Substitutions in a nanobody directed at a PadR family transcriptional regulator

This site on a PadR family transcriptional regulator from Bacteroidota combines largely nonpolar helical surfaces with loops bearing polar groups. A binder has to cover the former while compensating the latter for any water it displaces.

Target sequence: MTEEEIISWIFLSIALASQTEPANIQEISNIADGINHAIPNHKELQTSISWLSKQLLISKFEKKYQLTDLGKLEYEKASKSTNILFGIWKNLELRIENINKNN

Starting nanobody (VHH): QVQLVETGGGLVQPGGSLRLSCTASGFTLNYDWMNWVRQAPGKGLEWLSRILPAVNSKKYADSVKGRFTISRDNAKNTLYLQMNSLQPDDTAVYFCARHVPWGGAIDGGFASWGQGTQVTVSS

Predicted complex (target, then binder):
Amino acid sequence: MTEEEIISWIFLSIALASQTEPANIQEISNIADGINHAIPNHKELQTSISWLSKQLLISKFEKKYQLTDLGKLEYEKASKSTNILFGIWKNLELRIENINKNN
Amino acid sequence: QVQLVETGGGLVQPGGSLRLSCTASGFTLNYDWMNWVRQAPGKGLEWLSRILPAVNSKKYADSVKGRFTISRDNAKNTLYLQMNSLQPDDTAVYFCARHVPWGGAIDGGFASWGQGTQVTVSS
């Protein structure tokens, strides 16, 4: 998996896990496992969370994570054209690639 | 049009079990958190459980954890609530409800609600 593919996987997991309330790492990992049929390892989680936080797409409070307003906007953009989970993941990957190219 | 229909309620003795069903039409159970809530006579709504059907992720209220199990059958577009060790305090009308993302607590405002199904736990 590419770096952008991993980051988009973890972002989608946070987006889905935190729709009702902020989510802890275990909840995020459970969603990620459901998406990709693999539990994310520590490196995948920490590097993705670090990148997403730096881009102001997620926020952390008391070991729980949620999307910022900017993060919700990015998720909405990725999800408006498809109702297929893999399609949303791919759209997020492309958006994250664009952010990296413009940095 | 979005519809949710609960079935499977009835009269059961204390300690008994019951399985509720919630069949959705007008949308596919997928990326929206789906919920079971109940309302006992003269009381407000109590949230019991939620599921994200696409990835089978589940949460429970402490009051039902270990006794109730939420599940889904994607082929039937149906949610279930398996209720074990039922007690008289579980007597209520049970509803399934579709959650509004990032809208806060389950309120049923724009979310679809079923008509409810009565569960009565009595000797």
């Amino acid at each position: 998996m590419t770096e952008e593919e991993i980051i988009s996987w973890i972002f989608l997991s946070i987006a889905l896990a935190s729709q009702t309330e902020p989510a802890n790492i275990q909840e995020i990992s459970n969603i990620a496992d459901g998406i990709n049929h693999a539990i994310p390892n520590h490196k995948e989680l920490q590097t993705s969370i670090s990148w997403l936080s730096k881009q102001l797409l997620i926020s952390k409070f008391e070991k729980k994570y949620q999307l910022t307003d900017l993060g919700k906007l990015e998720y909405e953009k990725a999800s408006k054209s498809t109702n297929i989970l893999f399609g949303i993941w791919k759209n997020l990957e492309l958006r994250i690639e664009n952010i990296n190219k413009n940095n | 049009q979005v519809q949710l229909v609960e079935t499977g309620g009835g009269l059961v003795q204390p300690g008994g079990s019951l399985r509720l069903s919630c069949t959705a039409s007008g949308f596919t159970l997928n990326y929206d958190w789906m919920n079971w809530v109940r309302q006992a006579p003269g009381k407000g709504l109590e949230w019991l459980s939620r599921i994200l059907p696409a990835v089978n992720s589940k949460k429970y209220a402490d009051s039902v954890k270990g006794r109730f199990t939420i599940s889904r059958d994607n082929a039937k577009n149906t949610l279930y609530l398996q209720m074990n060790s039922l007690q008289p305090d579980d007597t209520a009308v049970y509803f399934c409800a579709r959650h509004v993302p990032w809208g806060g607590a389950i309120d049923g405002g724009f979310a679809s609600w079923g008509q409810g199904t009565q569960v009565t736990v009595s000797s």

All structures and outcomes are computed rather than measured, with each effect drawn from a comparison of predicted interfaces. Each round modifies the parent sequence, meaning the best design so far. Numbering is sequential along each chain rather than following an antibody scheme, and residues belong to the binder unless assigned to the target.

Round 1. The substitution p.Arg50Asn replaces a CDR2 arginine that rests against target Thr20. Against the parent sequence, it likely loses on binding. No reliable pose emerges, so a need for arginine's reach or charge is only a conjecture.

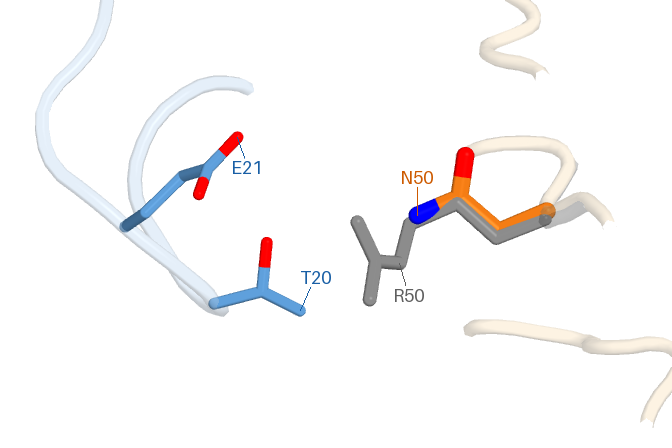
Substitution p.Arg50Asn is overlaid on the parent pose near target Thr20 and Glu21, with the old side chain gray, the new one orange and target residues blue. Here and below, any dashes link polar atoms that lie close in one sampled model; the description keeps to bonds found in a majority of the models.

Round 2. In CDR3, p.Pro101Phe alters a proline touching target Gln19, and p.Gly108Ala alters a glycine with no stable target contact. With both applied, binding is presumably reduced. The variant cannot be placed with confidence. Either change could disturb the loop, since proline restricts the backbone and glycine frees it.

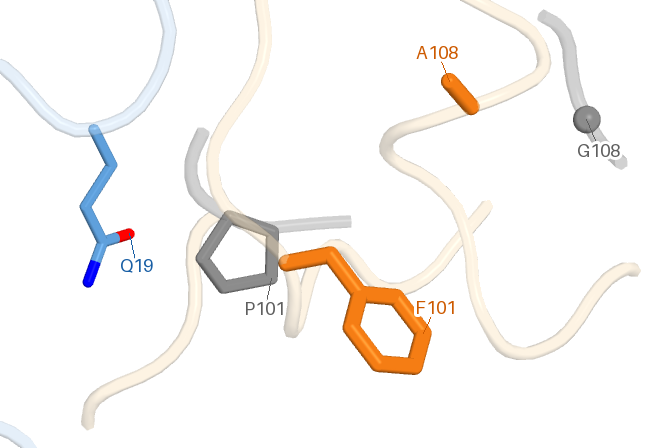
Substitutions p.Pro101Phe and p.Gly108Ala are shown with target Gln19.

Round 3. In CDR2, p.Leu52Ile changes a leucine lying against target Leu16, and p.Ser57Thr changes a serine that grazes target Ile31. After both, the binder is predicted to hold the target more loosely than the parent sequence does. Its pose is uncertain. Each new residue branches next to the backbone, which may crowd the loop, but their effects are not separated.

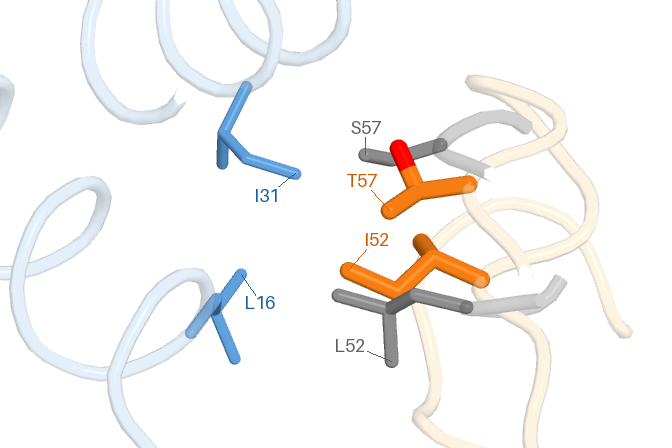
Substitutions p.Leu52Ile and p.Ser57Thr are shown with target Leu16 and Ile31.

Round 4. The substitution p.Tyr31Asn replaces a CDR1 tyrosine that lies across target Asn83, Ile84 and Leu85 and hydrogen-bonds to the backbone of the first and last. Against the parent sequence, it likely wins on binding by a wide margin and is carried forward. Asn31 keeps the bond to target Asn83 and the packing against target Leu85. Contacts are only lost, so they do not explain the gain, although a compact polar residue may fit this loop with less strain.

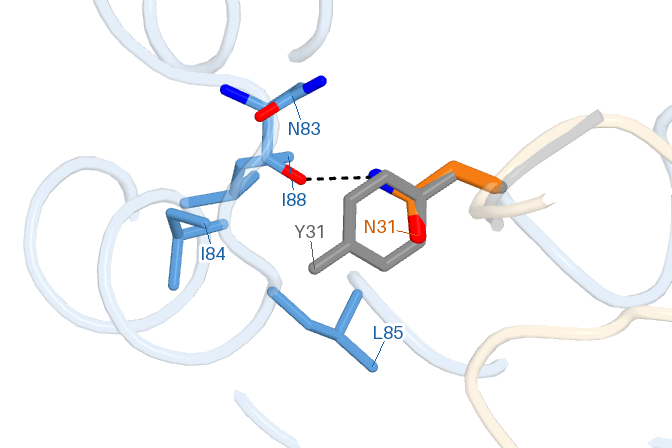
Substitution p.Tyr31Asn is shown with target Asn83, Ile84, Leu85 and Ile88.

Round 5. The substitution p.Val55Ile enlarges a CDR2 valine touching target Gly34 and Ile35. With it applied, binding is presumably maintained, and the parent sequence stands. Ile55 meets target Ile31 and Gly34, apparently trading one nonpolar contact on this helix for another.

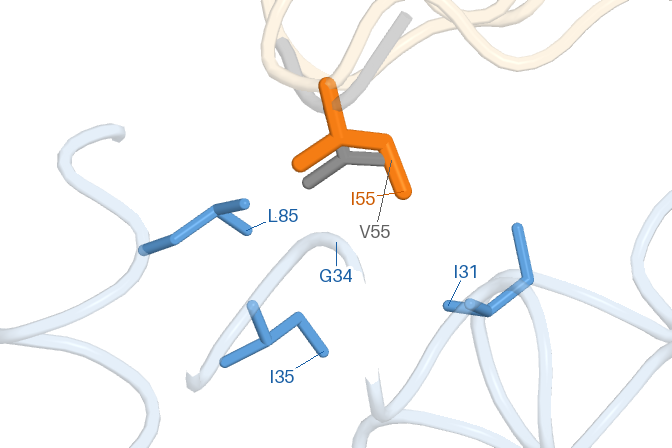
Substitution p.Val55Ile is shown with target Ile31, Gly34, Ile35 and Leu85.

Round 6. Here p.Ala54Val alters a CDR2 contact with target Leu85, and p.Trp102Gln replaces a CDR3 tryptophan. Trp102 nestles among target Ala15, Gln19, Leu67, Lys72 and Tyr75 and hydrogen-bonds to the target backbone at Ser18 and Gln19. After both substitutions, the binder is expected to hold on far more loosely. No dependable pose results. Loss of the broad indole ring is a plausible cause, although crowding by valine may contribute.

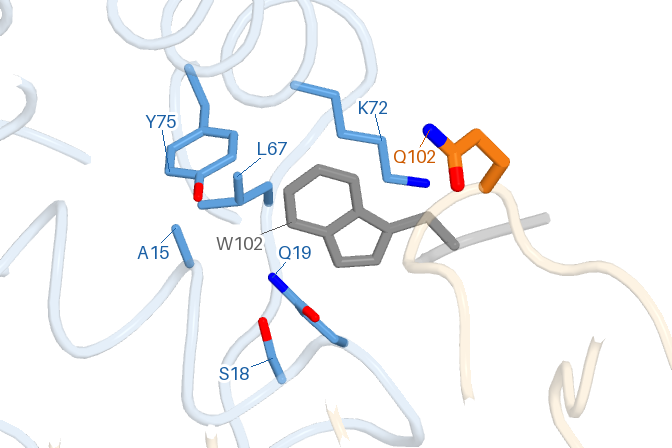
Substitution p.Trp102Gln is overlaid on the parent pose among target Ala15, Ser18, Gln19, Leu67, Lys72 and Tyr75.

Round 7. The pair p.Asn30Ser and p.Pro101Leu changes a CDR1 asparagine hydrogen-bonded to the backbone of target Asn83 and the CDR3 proline beside target Gln19. Against the parent sequence, the pair likely loses heavily on binding. The binding geometry is unresolved, and this round cannot apportion the loss.

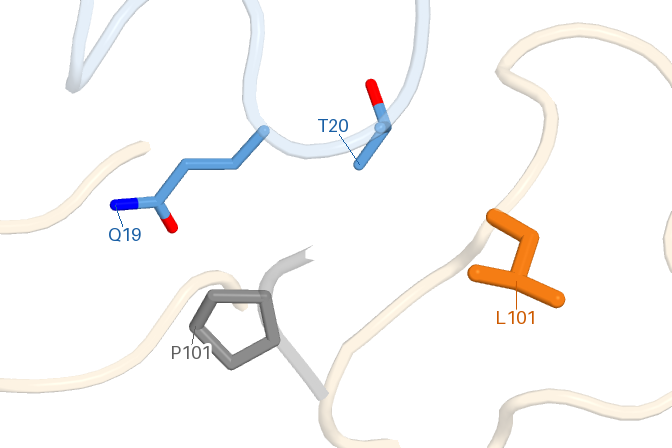
Substitution p.Pro101Leu is overlaid on the parent pose near target Gln19 and Thr20.

Round 8. The substitution p.Trp33His shrinks a CDR1 side chain that contacts target Gln19 and Ile31 and hydrogen-bonds to the backbone of target Leu16. With it applied, binding is presumably much reduced. His33 keeps the bond and the target Gln19 contact but no longer reaches target Ile31, and Trp102 loses its backbone bond to target Gln19. The larger ring probably both fills this space and supports the placement of CDR3.

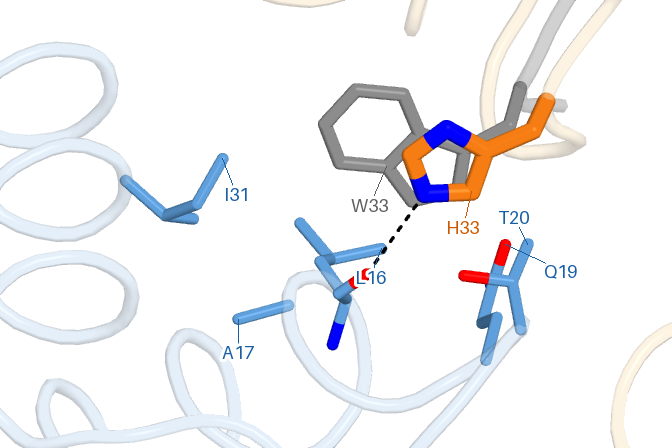
Substitution p.Trp33His is shown with target Leu16, Gln19, Thr20 and Ile31.

Round 9. The substitution p.His99Gln replaces a CDR3 histidine resting on target Thr20. After it, the binder is predicted to hold on more tightly, and Gln99 joins the parent sequence. The contact is unchanged and leaves the gain unexplained, though a flexible amide of similar reach may suit this polar loop better than a ring.

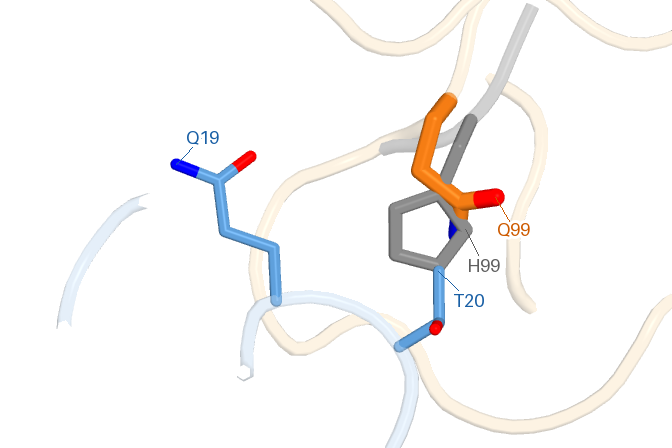
Substitution p.His99Gln is shown with target Gln19 and Thr20.

Round 10. The substitution p.Pro101Leu, now alone, replaces the CDR3 proline touching target Gln19. Against the parent sequence, it likely loses on binding by a wide margin. No trustworthy pose is found. This change could by itself account for round 7, perhaps because proline shapes the backbone that presents Trp102.

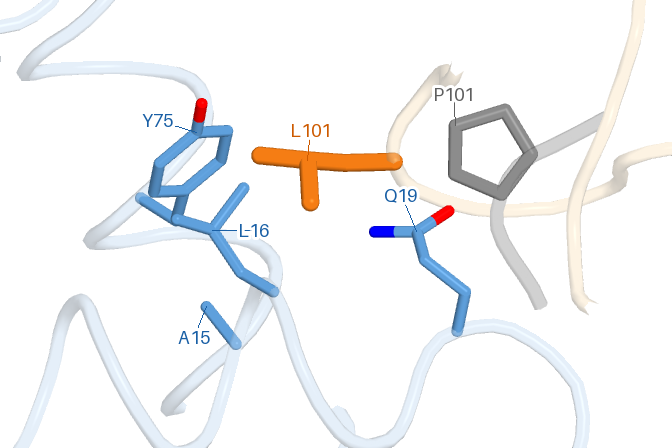
Substitution p.Pro101Leu is shown with target Ala15, Leu16, Gln19 and Tyr75.

Round 11. The substitution p.Arg50Ser puts a small hydroxyl side chain where the CDR2 arginine meets target Thr20. With it applied, binding is presumably reduced. Ser50 makes no lasting target contact, and the salt bridge from Lys59 to target Glu27 disappears. Arginine may therefore help organize its neighbors.

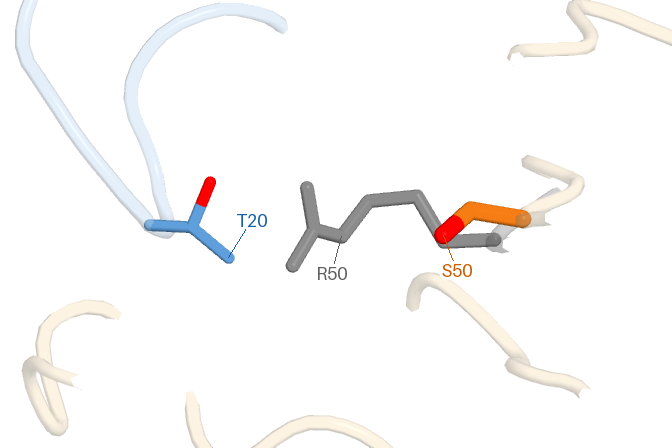
Substitution p.Arg50Ser is shown with target Thr20.

Round 12. The substitution p.Arg50Ala trims the same side chain, which touches target Thr20, to a methyl group. After it, the binder is expected to hold on more loosely. The same contact and salt bridge are lost. Polar and nonpolar replacements both fall short, which points to arginine's length or charge.

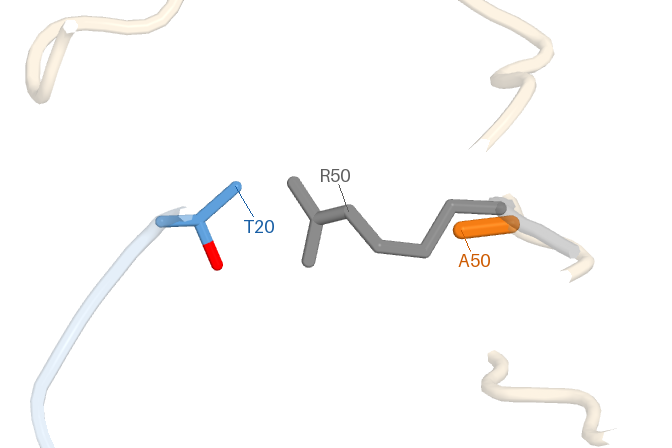
Substitution p.Arg50Ala is shown with target Thr20.

Round 13. This round combines p.Asn31Thr in CDR1 with p.Val55Ile in CDR2. Asn31 bonds to the backbone of target Asn83 and touches target Leu85, while Val55 meets target Gly34 and Ile35. Against the parent sequence, the pair likely wins on binding, and both are kept. Thr31 adds a backbone-to-backbone bond with target Asn83 and packing against target Asn83 and Ile88, while Ile55 meets target Ile31 and Gly34. Nearby, Thr28 gains a backbone bond to target Asn83, and Asn30 touches target Ile84 and moves its bond to the backbone of target Leu85. Arg50 leaves target Thr20. Since p.Val55Ile alone tied earlier, threonine probably drives the gain by reseating CDR1.

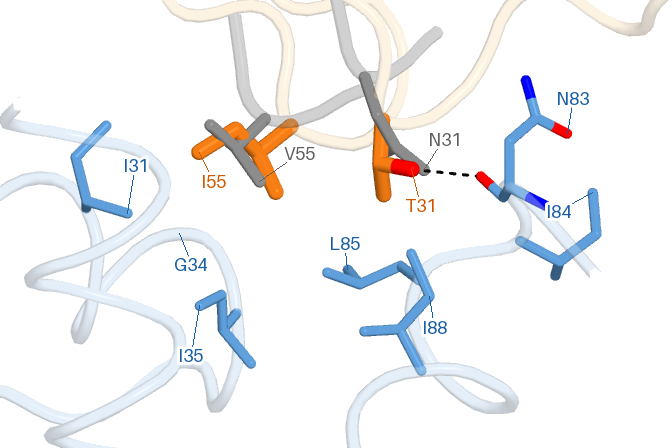
Substitutions p.Asn31Thr and p.Val55Ile are shown with target Ile31, Gly34, Ile35, Asn83, Leu85 and Ile88.

Round 14. The substitution p.Trp102Asn replaces the CDR3 tryptophan that bonds to the target backbone and sits among target Ala15, Gln19, Leu67, Lys72 and Tyr75. With it applied, binding is presumably reduced. The binder adopts a different pose in which Asn102 has no persistent target contact, suggesting that the indole anchors the original orientation.

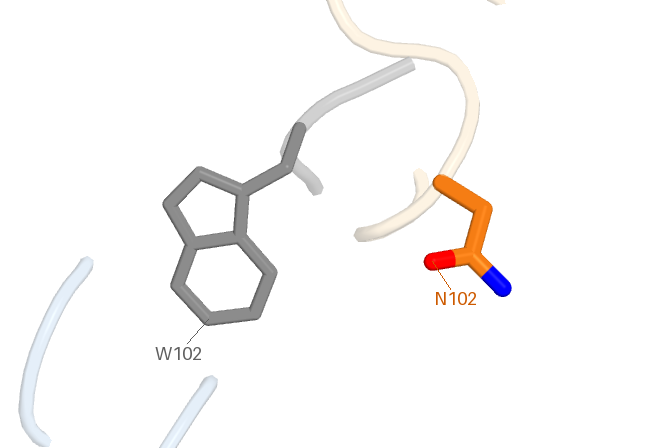
Substitution p.Trp102Asn is shown with the parent binder overlaid on the new pose.

Round 15. Here p.Thr31Asn changes the CDR1 threonine engaging target Asn83, Leu85 and Ile88, and p.Asp107Thr changes a CDR3 aspartate without a stable target partner. After both, the binder is predicted to hold on more loosely. Asn31 keeps only a bond to the backbone of target Asn83, and the round 13 contact changes at Thr28, Asn30 and Arg50 reverse. Thr107 also lacks a partner, so position 31 is the likelier cause, though it is not isolated.

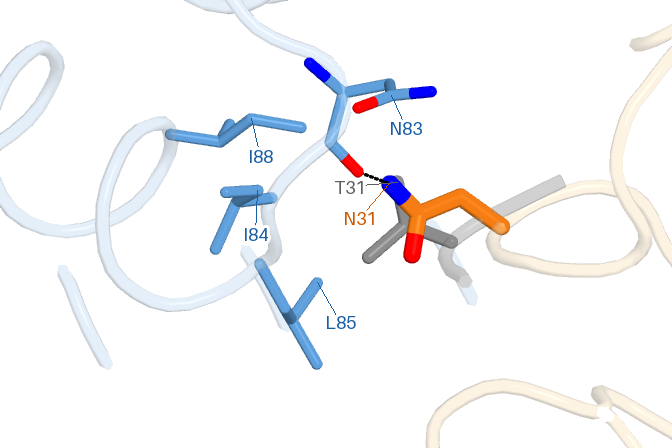
Substitution p.Thr31Asn is shown with target Asn83, Ile84, Leu85 and Ile88.

Round 16. The pair p.Ile55Leu and p.Gln99Asn alters the CDR2 contact with target Ile31 and Gly34 and a CDR3 glutamine that now only brushes target Gln19 and Thr20. Against the parent sequence, it likely loses heavily on binding. Leu55 additionally reaches target Ile35 and Leu85, Asn99 rests on target Thr20, and Thr31 gains a backbone bond to target Gln19. However, Thr28 and Asn30 lose their round 13 gains, with Asn30 bonding to target Asn83 again. Either substitution may shift CDR1 at a cost that outweighs the added packing.

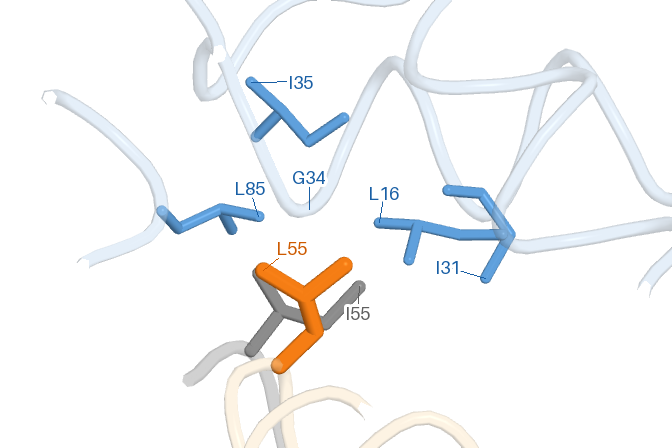
Substitution p.Ile55Leu is shown with target Leu16, Ile31, Gly34, Ile35 and Leu85.

Round 17. The substitution p.Thr28Asn replaces a CDR1 threonine that touches target Ile84 and bonds through its backbone to target Asn83. With it applied, binding is presumably enhanced, and it is retained. Asn28 keeps the bond but loses the packing, so the contacts offer no clear explanation.

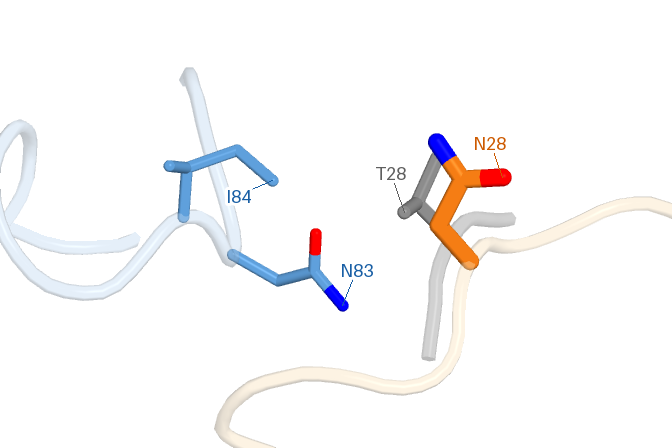
Substitution p.Thr28Asn is shown with target Asn83 and Ile84.

The best design overall differs from the start by p.Thr28Asn, p.Tyr31Thr, p.Val55Ile and p.His99Gln. It is predicted to bind far better, through a confidently modelled interface.

Final sequence: QVQLVETGGGLVQPGGSLRLSCTASGFNLNTDWMNWVRQAPGKGLEWLSRILPAINSKKYADSVKGRFTISRDNAKNTLYLQMNSLQPDDTAVYFCARQVPWGGAIDGGFASWGQGTQVTVSS

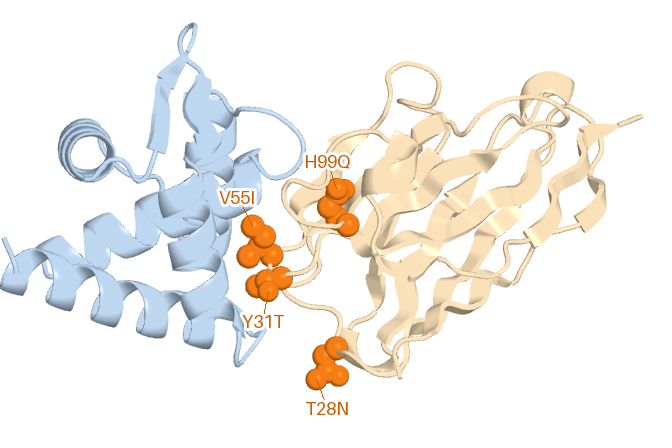
The final complex is shown with the target pale blue, the binder pale orange and the side chains that differ from the start as orange spheres.

Along the target loop from Asn83 to Leu85, the predictions favor compact polar CDR1 residues, with Asn28, Asn30, Thr31 and Asp32 supplying hydrogen bonds. Around target Gln19, they favor large aromatic rings at Trp33 and Trp102, a rigid Pro101, and glutamine at position 99 beside target Thr20. In CDR2, nonpolar Leu52, Ala54 and isoleucine or valine at position 55 cover the target helices. The long, positive Arg50 is preferred, and Lys59 pairs with target Glu27. The predictions disfavor shrinking either tryptophan, shortening Arg50, and placing bulky residues at position 31 or 101. They also argue against adding contacts elsewhere at the expense of the fit of CDR1.